The starting design was an antibody Fv directed at an ABM domain-containing protein from Acidobacteriota.

Target sequence: MFARHVAVKLRPGTLAEFTRVMDNEILPWLRKQKGFLDAITLAVPGGREIVSVSFWDQEESAQVYNSMGYPEVLEILKKILAGTPQVRTFDVVSSTLQKVDLPKTVSSTGRGHRHGDSTTAADRAHRV

Starting design: VH: QVQLQQSGAELARPGASVKLSCKATGYTFTKYPIQWVKQRPGQGMEWIGAIHLGRGVTRYTQKFKGKATLTADKSSSTAFMQLRSLASEDSAVYYCAREWGNFNYYAIDYWGQGTTLTVSS VL: QAVVTQESALTTSPGETVTLTCRSSTGADPVYKEFNWVQEKPDHLFTGLIGGTSIRVPGVPARFSGSLIGDKAALTITGAQTEDEAIYFCALFAGGNIVFGGGTKLTVL

In silico complex, binder last:
Amino acid sequence: MFARHVAVKLRPGTLAEFTRVMDNEILPWLRKQKGFLDAITLAVPGGREIVSVSFWDQEESAQVYNSMGYPEVLEILKKILAGTPQVRTFDVVSSTLQKVDLPKTVSSTGRGHRHGDSTTAADRAHRV
Amino acid sequence: QVQLQQSGAELARPGASVKLSCKATGYTFTKYPIQWVKQRPGQGMEWIGAIHLGRGVTRYTQKFKGKATLTADKSSSTAFMQLRSLASEDSAVYYCAREWGNFNYYAIDYWGQGTTLTVSS
Amino acid sequence: QAVVTQESALTTSPGETVTLTCRSSTGADPVYKEFNWVQEKPDHLFTGLIGGTSIRVPGVPARFSGSLIGDKAALTITGAQTEDEAIYFCALFAGGNIVFGGGTKLTVL
């Protein structure tokens, strides 16, 4: 599993508009992308800094989004953003999120607290 | 190393269709989009569209919607462009080119040699 | 749709520094717009030089650099060489679309 981390600053006073556009326009479309698993968007309290992380089944899925979709997302957001977004990418090595499920041999560790691999490591820890 | 090999010159009649090819070697074909570009003397260069070769996801400029169809065959590492309802203004050199990027920028780095299409009355 | 404008021709000499410019009719926007530079040599030999406005494609000689100067993209050749005689195209990436300029013919005397 693969993560796409985007850091960006908003123009003053635009957090509510950003949230509305994300929830009503961008995320509904993004959920339909092949290989999309989940996303979370974080804001610095009292600030204008945003971190948005999307999770993908594999790097190819994120590359297709990056090449064929992300430029349009930036076009939609251009008047809300105060600077160039910074993108970083990651392999997902541990997760408690249900939709970000890691295939692994966790049963060999003897600490498996969970049901099938479609659940996150957090669900395994919570029940087990 | 990276190479985009385009199909040979085409001669067509008005109203016909033609299918141009672009075979990629020297890299993972499915990882990067292929761009398609039209060049006519005195008209400069026009972007037609792009295809991501792993998933067949396409984009087109408005002018070429309905005119061009982009496809790909993963097993042969080949991208295709079909042009329909040919007219004299479709006579041009057509290029495929690779888009490369690292999630923070986009670059057109490698180009095919071009395919000349002549539409004769 | 944006119109991308370049000088039609420039002349320089070996060893000189020359700057080619590229302007979008819709202006510069560092959030979602970026420029590429592509070299065309005789017999339709195209080579990408610059992506992301300022990032040199791997293998491109260090004398080529890209930048923004005001609202224009710029390709600078520091210490031009005779083999740099070519047509240089600017390409604007905006919103997932690509718009090419008309090209600048660079003559190196």

All structures and effects were computed, not measured, with each effect reflecting an assessment of the predicted interface. Binder residues are marked HC (heavy chain) or LC (light chain) and numbered sequentially along each chain; unmarked residues belong to the target.

In the starting complex, HC Phe103 of CDR-H3 lay between strand residues Phe2, Arg4, Val87 and Thr89 and helical residues Ala62, Gln63 and Asn66. CDR-H2 covered Val64 and Met68, flanked by salt bridges from HC Arg55 to Glu60 and HC Arg59 to Glu72. CDR-L1 met the stretch from Leu74 to Thr84. Each variant was built on, and compared with, the best design so far, termed the incumbent.

## Variant 1: HC 104 and LC 96

According to the structural model, phenylalanine in place of HC Asn104, with glutamate in place of LC Gly96, greatly decreased binding. The asparagine had hydrogen-bonded to the Val87 backbone, which a phenyl ring cannot do, and the glycine had grazed Pro71. The variant could not be placed reliably, and neither replacement could be singled out.

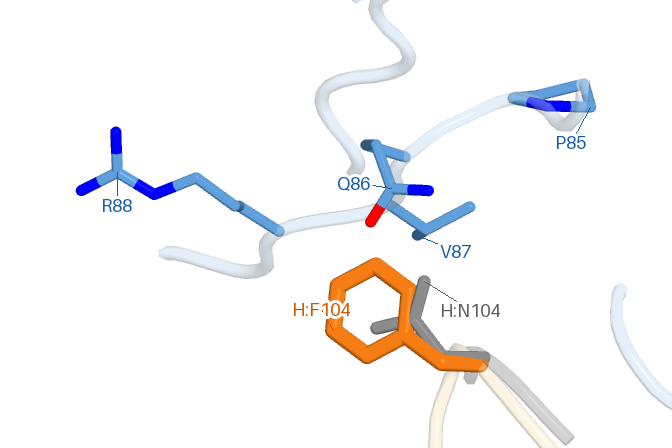
Phenylalanine (orange) in place of HC Asn104 (gray), overlaid on the earlier pose, with target Pro85, Gln86, Val87 and Arg88 (blue). Each close-up shows one of several predicted models, with close polar atoms joined by dashes; only those that persist from model to model count as bonds in the text.

## Variant 2: LC 97

With tyrosine in place of LC Asn97, the Fv was predicted to bind less strongly. Neither side chain at this CDR-L3 position touched the target consistently, so contacts did not explain the loss.

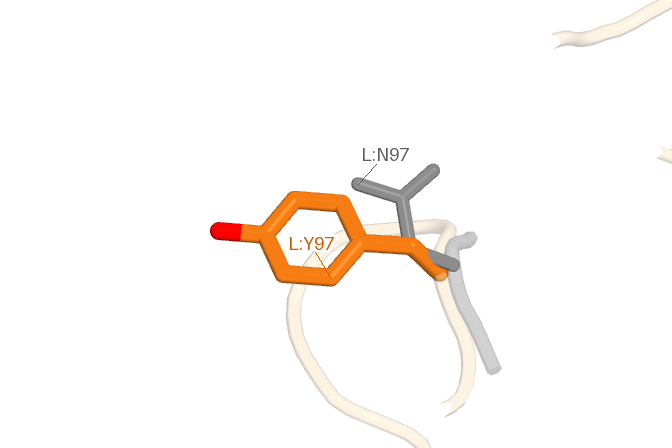
Tyrosine in place of LC Asn97, with no target residue near enough to draw.

## Variant 3: LC 95

Asparagine in place of LC Gly95 shifted predicted binding unfavorably. The glycine had skirted Pro71, Glu72 and Glu75, whereas asparagine rested against Glu75. A side chain may have been hard to accommodate so near this helix.

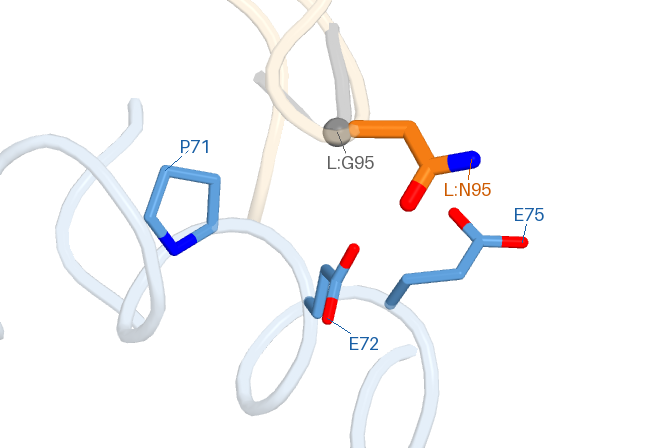
Asparagine in place of LC Gly95 near Pro71, Glu72 and Glu75, with the earlier binder overlaid on the new pose.

## Variant 4: HC 54 and HC 100

Introduced together, alanine in place of HC Gly54 and lysine in place of HC Trp100 produced a gain in predicted binding, and both were carried forward. Alanine packed against Glu60, which glycine had only brushed, while neither residue at HC 100 made lasting contact. HC Arg55 lost its Glu60 salt bridge and HC Val57 left Val64. The added methyl group may have improved the fit, although its effect was not isolated.

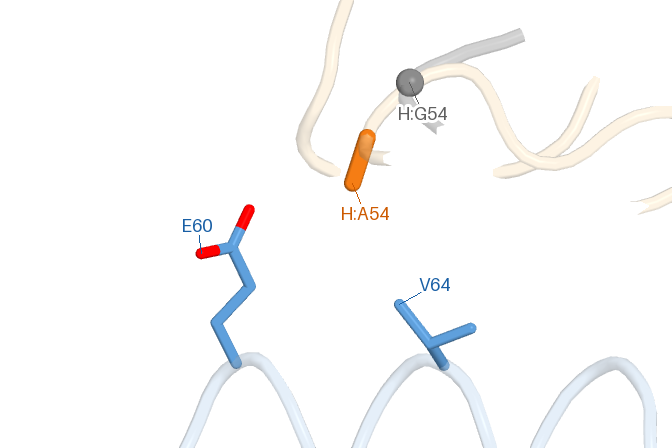
Alanine in place of HC Gly54, beside Glu60 and Val64.

## Variant 5: LC 95

In terms of modelled binding, leucine in place of LC Gly95 was a large step backward. Leucine reached Leu74 and Lys78, but the hydrogen bonds from LC Tyr32 to Glu75 and from the LC Val31 backbone to Thr84 disappeared. Together with the asparagine result, this suggested that the site suited glycine's small size or backbone freedom.

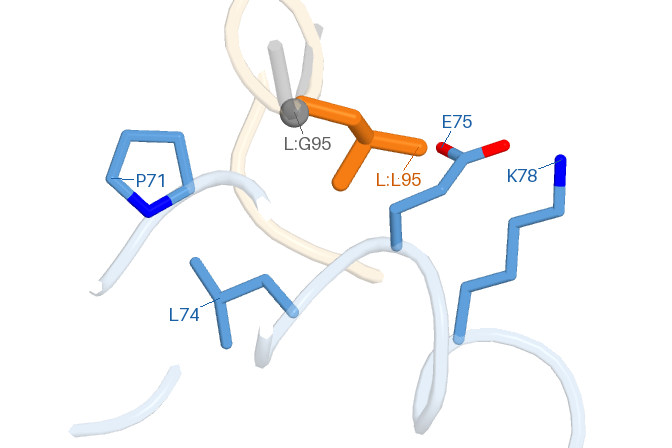
Leucine in place of LC Gly95, with Pro71, Leu74, Glu75 and Lys78.

## Variant 6: HC 58

The model indicated that methionine in place of HC Thr58 decreased binding. Both residues only grazed Met68. HC Lys31 gained contact with Thr119, but HC Arg55 lost its bond to the Lys34 backbone and its packing against Ser61. Removing the β-branched threonine may have unsettled CDR-H2.

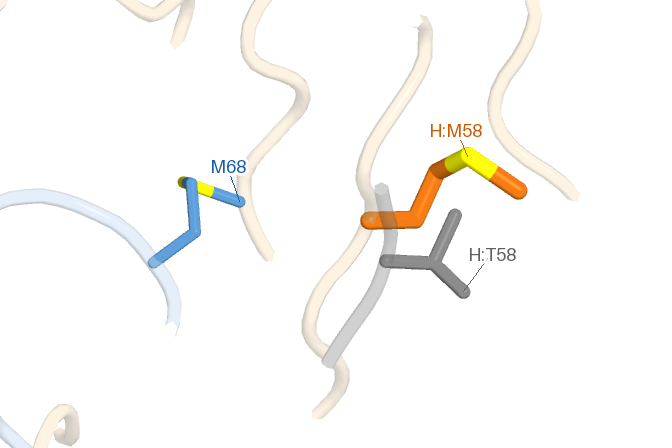
Methionine in place of HC Thr58, near Met68.

## Variant 7: LC 31

Given asparagine in place of LC Val31, the Fv was expected to bind less strongly. Valine had lain against Leu74 and Lys78; asparagine met Gly83 instead and bonded through its backbone to Thr84, while LC Pro30 lost its main-chain pairing with Thr84. The new contacts apparently did not repay the lost nonpolar packing.

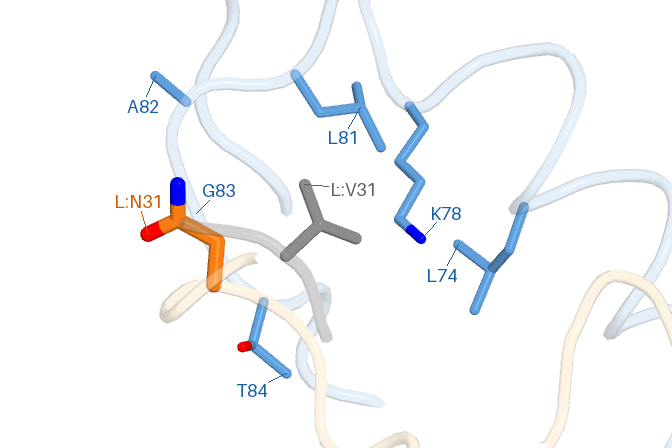
Asparagine in place of LC Val31, with Leu74, Lys78, Gly83 and Thr84.

## Variant 8: HC 99

Aspartate in place of HC Glu99 shifted computed binding favorably and was retained. Glutamate had lightly touched Ser67, whereas the shorter aspartate had no persistent contact. The salt bridge from HC Arg55 to Glu60 and the packing of HC Val57 against Val64 returned, although HC Tyr106 lost its bond to the Asn66 backbone. The benefit was probably indirect, perhaps arising from how the loops sat.

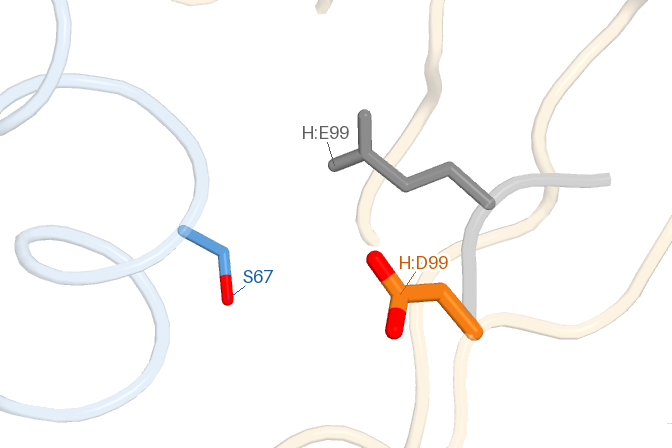
Aspartate in place of HC Glu99, near Ser67.

## Variant 9: HC 101 and LC 32

Introduced into the incumbent, threonine in place of HC Gly101 and phenylalanine in place of LC Tyr32 produced a loss in predicted binding. Threonine added only glancing contact with Asn66 and Ser67. Phenylalanine stayed against Leu74 and Lys78 but, lacking the hydroxyl, gave up the hydrogen bonds to Glu75. Either replacement could have been responsible.

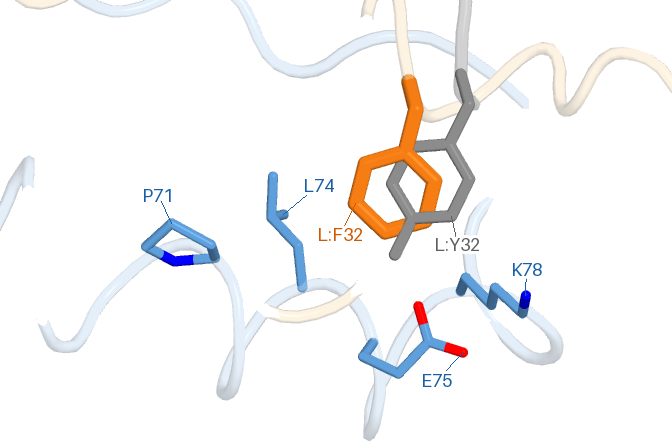
Phenylalanine in place of LC Tyr32, with Pro71, Leu74, Glu75 and Lys78.

## Variant 10: HC 54 and LC 33

For predicted binding, glycine in place of HC Ala54 with asparagine in place of LC Lys33 was a step backward. Asparagine hydrogen-bonded to Thr84, which lysine had scarcely reached, but glycine surrendered the packing against Glu60. This was consistent with a useful methyl group at HC 54, though again the change was paired.

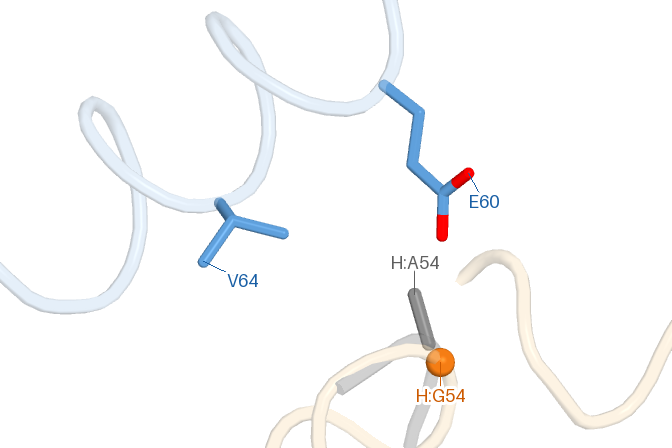
Glycine in place of HC Ala54, beside Glu60 and Val64.

## Variant 11: HC 103

According to the model, serine in place of HC Phe103 sharply decreased binding. The ring had contacted Phe2, Arg4, Glu59, Ala62, Gln63, Asn66 and Thr89, and no dependable arrangement of the complex emerged with serine. It was presumably too small to bridge the strands and helix.

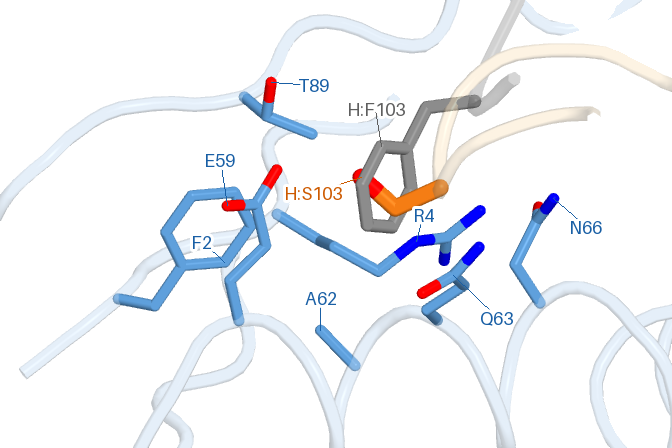
Serine in place of HC Phe103, with residues including Phe2, Arg4, Gln63, Asn66 and Thr89.

## Variant 12: HC 53 and LC 32

With proline in place of HC Leu53 and phenylalanine in place of LC Tyr32, the Fv was predicted to bind more strongly, and it became the incumbent. Phenylalanine lay against Leu74, Glu75 and Lys78 without tyrosine's hydrogen bonds, so those bonds appeared dispensable. Neither residue at HC 53 engaged the target steadily. Proline may have stiffened CDR-H2, but its share of the gain was unresolved.

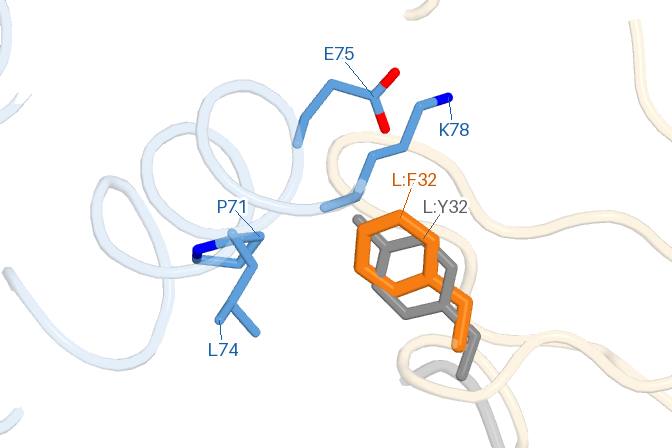
Phenylalanine in place of LC Tyr32, alongside Pro71, Leu74, Glu75 and Lys78.

## Variant 13: HC 99 and HC 106

Valine in place of HC Asp99, with arginine in place of HC Tyr106, shifted modelled binding unfavorably. Arginine met Pro71 more closely than tyrosine had, and HC 99 remained without steady contact. The backbone of HC Asn102 lost its hydrogen bond to Asn66, possibly because the altered charges disturbed CDR-H3.

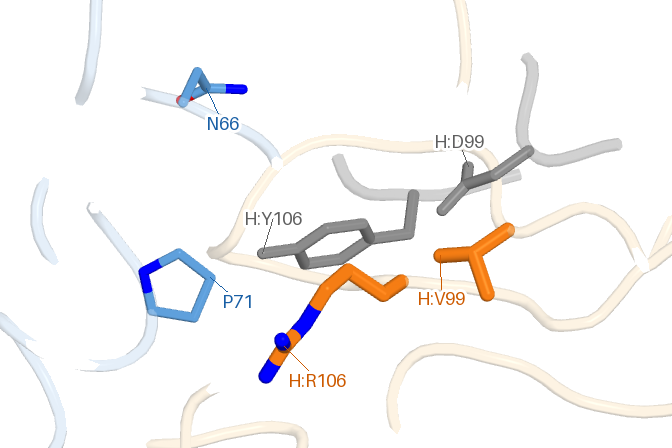
Arginine in place of HC Tyr106 and valine in place of HC Asp99, with Asn66 and Pro71.

## Variant 14: HC 101

Introduced alone, threonine in place of HC Gly101 produced a loss in computed binding. It again brushed Asn66 and Ser67, with no other contact changing, so the loop may have needed glycine's flexibility. This made threonine the likelier cause of the loss in variant 9.

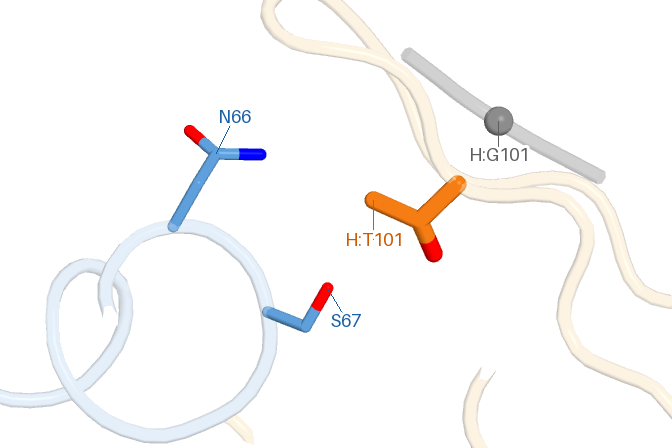
Threonine in place of HC Gly101, near Asn66 and Ser67.

## Variant 15: HC 103 and LC 28

In terms of predicted binding, glutamate in place of HC Phe103 with aspartate in place of LC Ala28 was neither a clear gain nor a clear loss, and the incumbent stood. Glutamate kept only the ring's contacts with Val87 and Thr89, and neither residue at LC 28 had a steady partner. The contacts did not explain this tolerance. Glutamate's greater length than serine, or its charge near Arg4, may have helped, or the aspartate may have compensated.

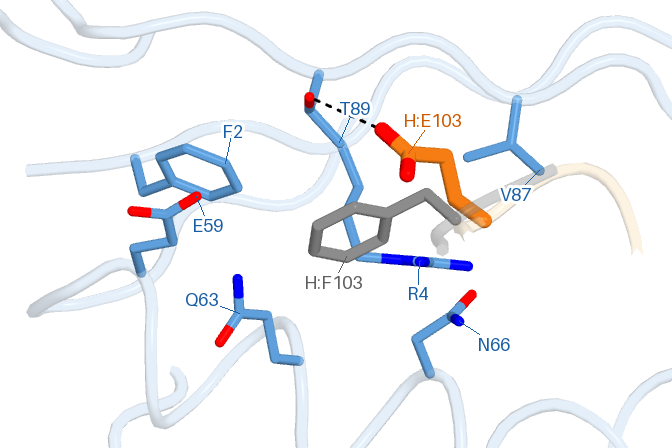
Glutamate in place of HC Phe103, with residues including Phe2, Arg4, Val87 and Thr89.

## Variant 16: HC 106 and LC 28

In the model, arginine in place of HC Tyr106 and aspartate in place of LC Ala28 left binding essentially unaffected, and neither was kept. The pose shifted, with arginine bonding to the Ser67 backbone and aspartate forming a salt bridge to Lys78. LC Asp29 also paired with Arg11. These additions may have been offset by the new aspartate's nearness to like-charged Glu75 and the lost main-chain pairing of LC Pro30 with Thr84.

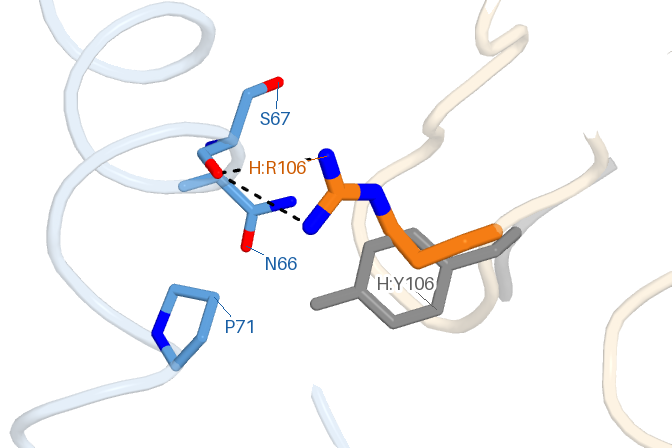
Arginine in place of HC Tyr106, with Asn66, Ser67 and Pro71.

## Variant 17: HC 55 and LC 28

With glutamine in place of HC Arg55 and aspartate in place of LC Ala28, the Fv was expected to bind about as strongly, so the incumbent remained. Glutamine preserved the bond to the Lys34 backbone and the packing against Lys34 and Val64, but lost the Glu60 salt bridge and the Ser61 contacts. Removing a positive charge beside Lys34 may have balanced that cost. The aspartate made no lasting contact.

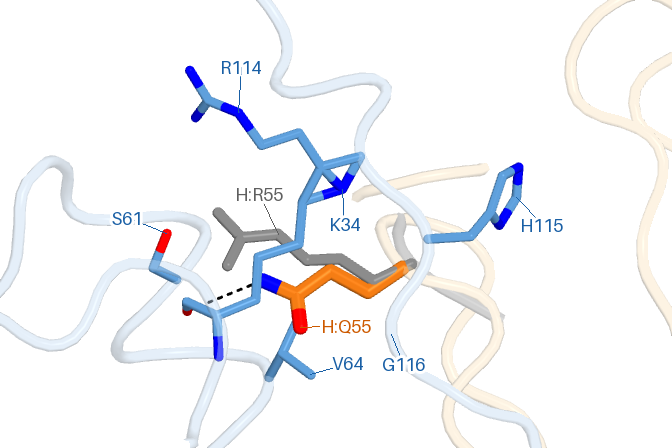
Glutamine in place of HC Arg55 near Lys34, Ser61 and Val64, with the earlier binder overlaid on the new pose.

## The final design and the target's preferences

Variant 12 was the best design overall, with a confidently modelled interface and far better predicted binding than the start. It carried HC Pro53, HC Ala54, HC Asp99, HC Lys100 and LC Phe32.

Final design: VH: QVQLQQSGAELARPGASVKLSCKATGYTFTKYPIQWVKQRPGQGMEWIGAIHPARGVTRYTQKFKGKATLTADKSSSTAFMQLRSLASEDSAVYYCARDKGNFNYYAIDYWGQGTTLTVSS VL: QAVVTQESALTTSPGETVTLTCRSSTGADPVFKEFNWVQEKPDHLFTGLIGGTSIRVPGVPARFSGSLIGDKAALTITGAQTEDEAIYFCALFAGGNIVFGGGTKLTVL

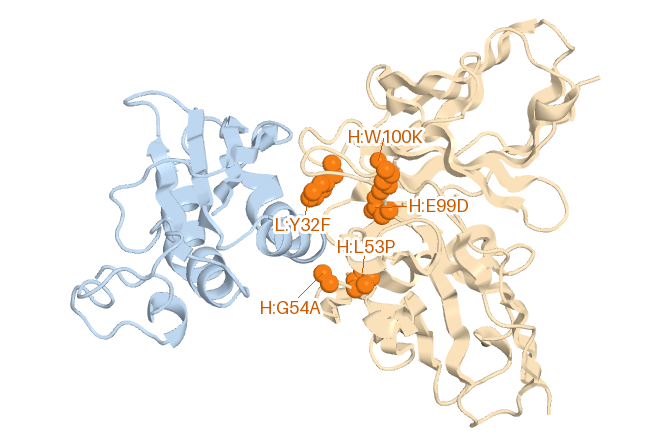
The final complex, with the target pale blue, the binder pale orange and side chains differing from the start as orange spheres.

The predictions favored a binder that held three neighboring patches. At the junction of strands and helix, they favored a substantial side chain at HC 103 (phenylalanine, with glutamate tolerated in one pairing), beside HC Asn104 bonded to the Val87 backbone. Over Val64 and Met68, HC His52, HC Val57 and HC Arg59 supplied packing but were never varied; nearby, a small alanine at HC 54 met Glu60, and a long hydrogen-bond donor at HC 55 reached the Lys34 backbone. From Leu74 to Thr84, the preference was for nonpolar valine at LC 31, an aromatic ring at LC 32 and backbone hydrogen bonds to Thr84.

Behind these contacts, the predictions favored aspartate over glutamate at HC 99, while HC Pro53 and HC Lys100 were supported only as members of pairs. They disfavored serine at HC 103, asparagine at LC 31, methionine at HC 58, tyrosine at LC 97 and every side chain tried in place of LC Gly95 or HC Gly101, even where it added contact with the target.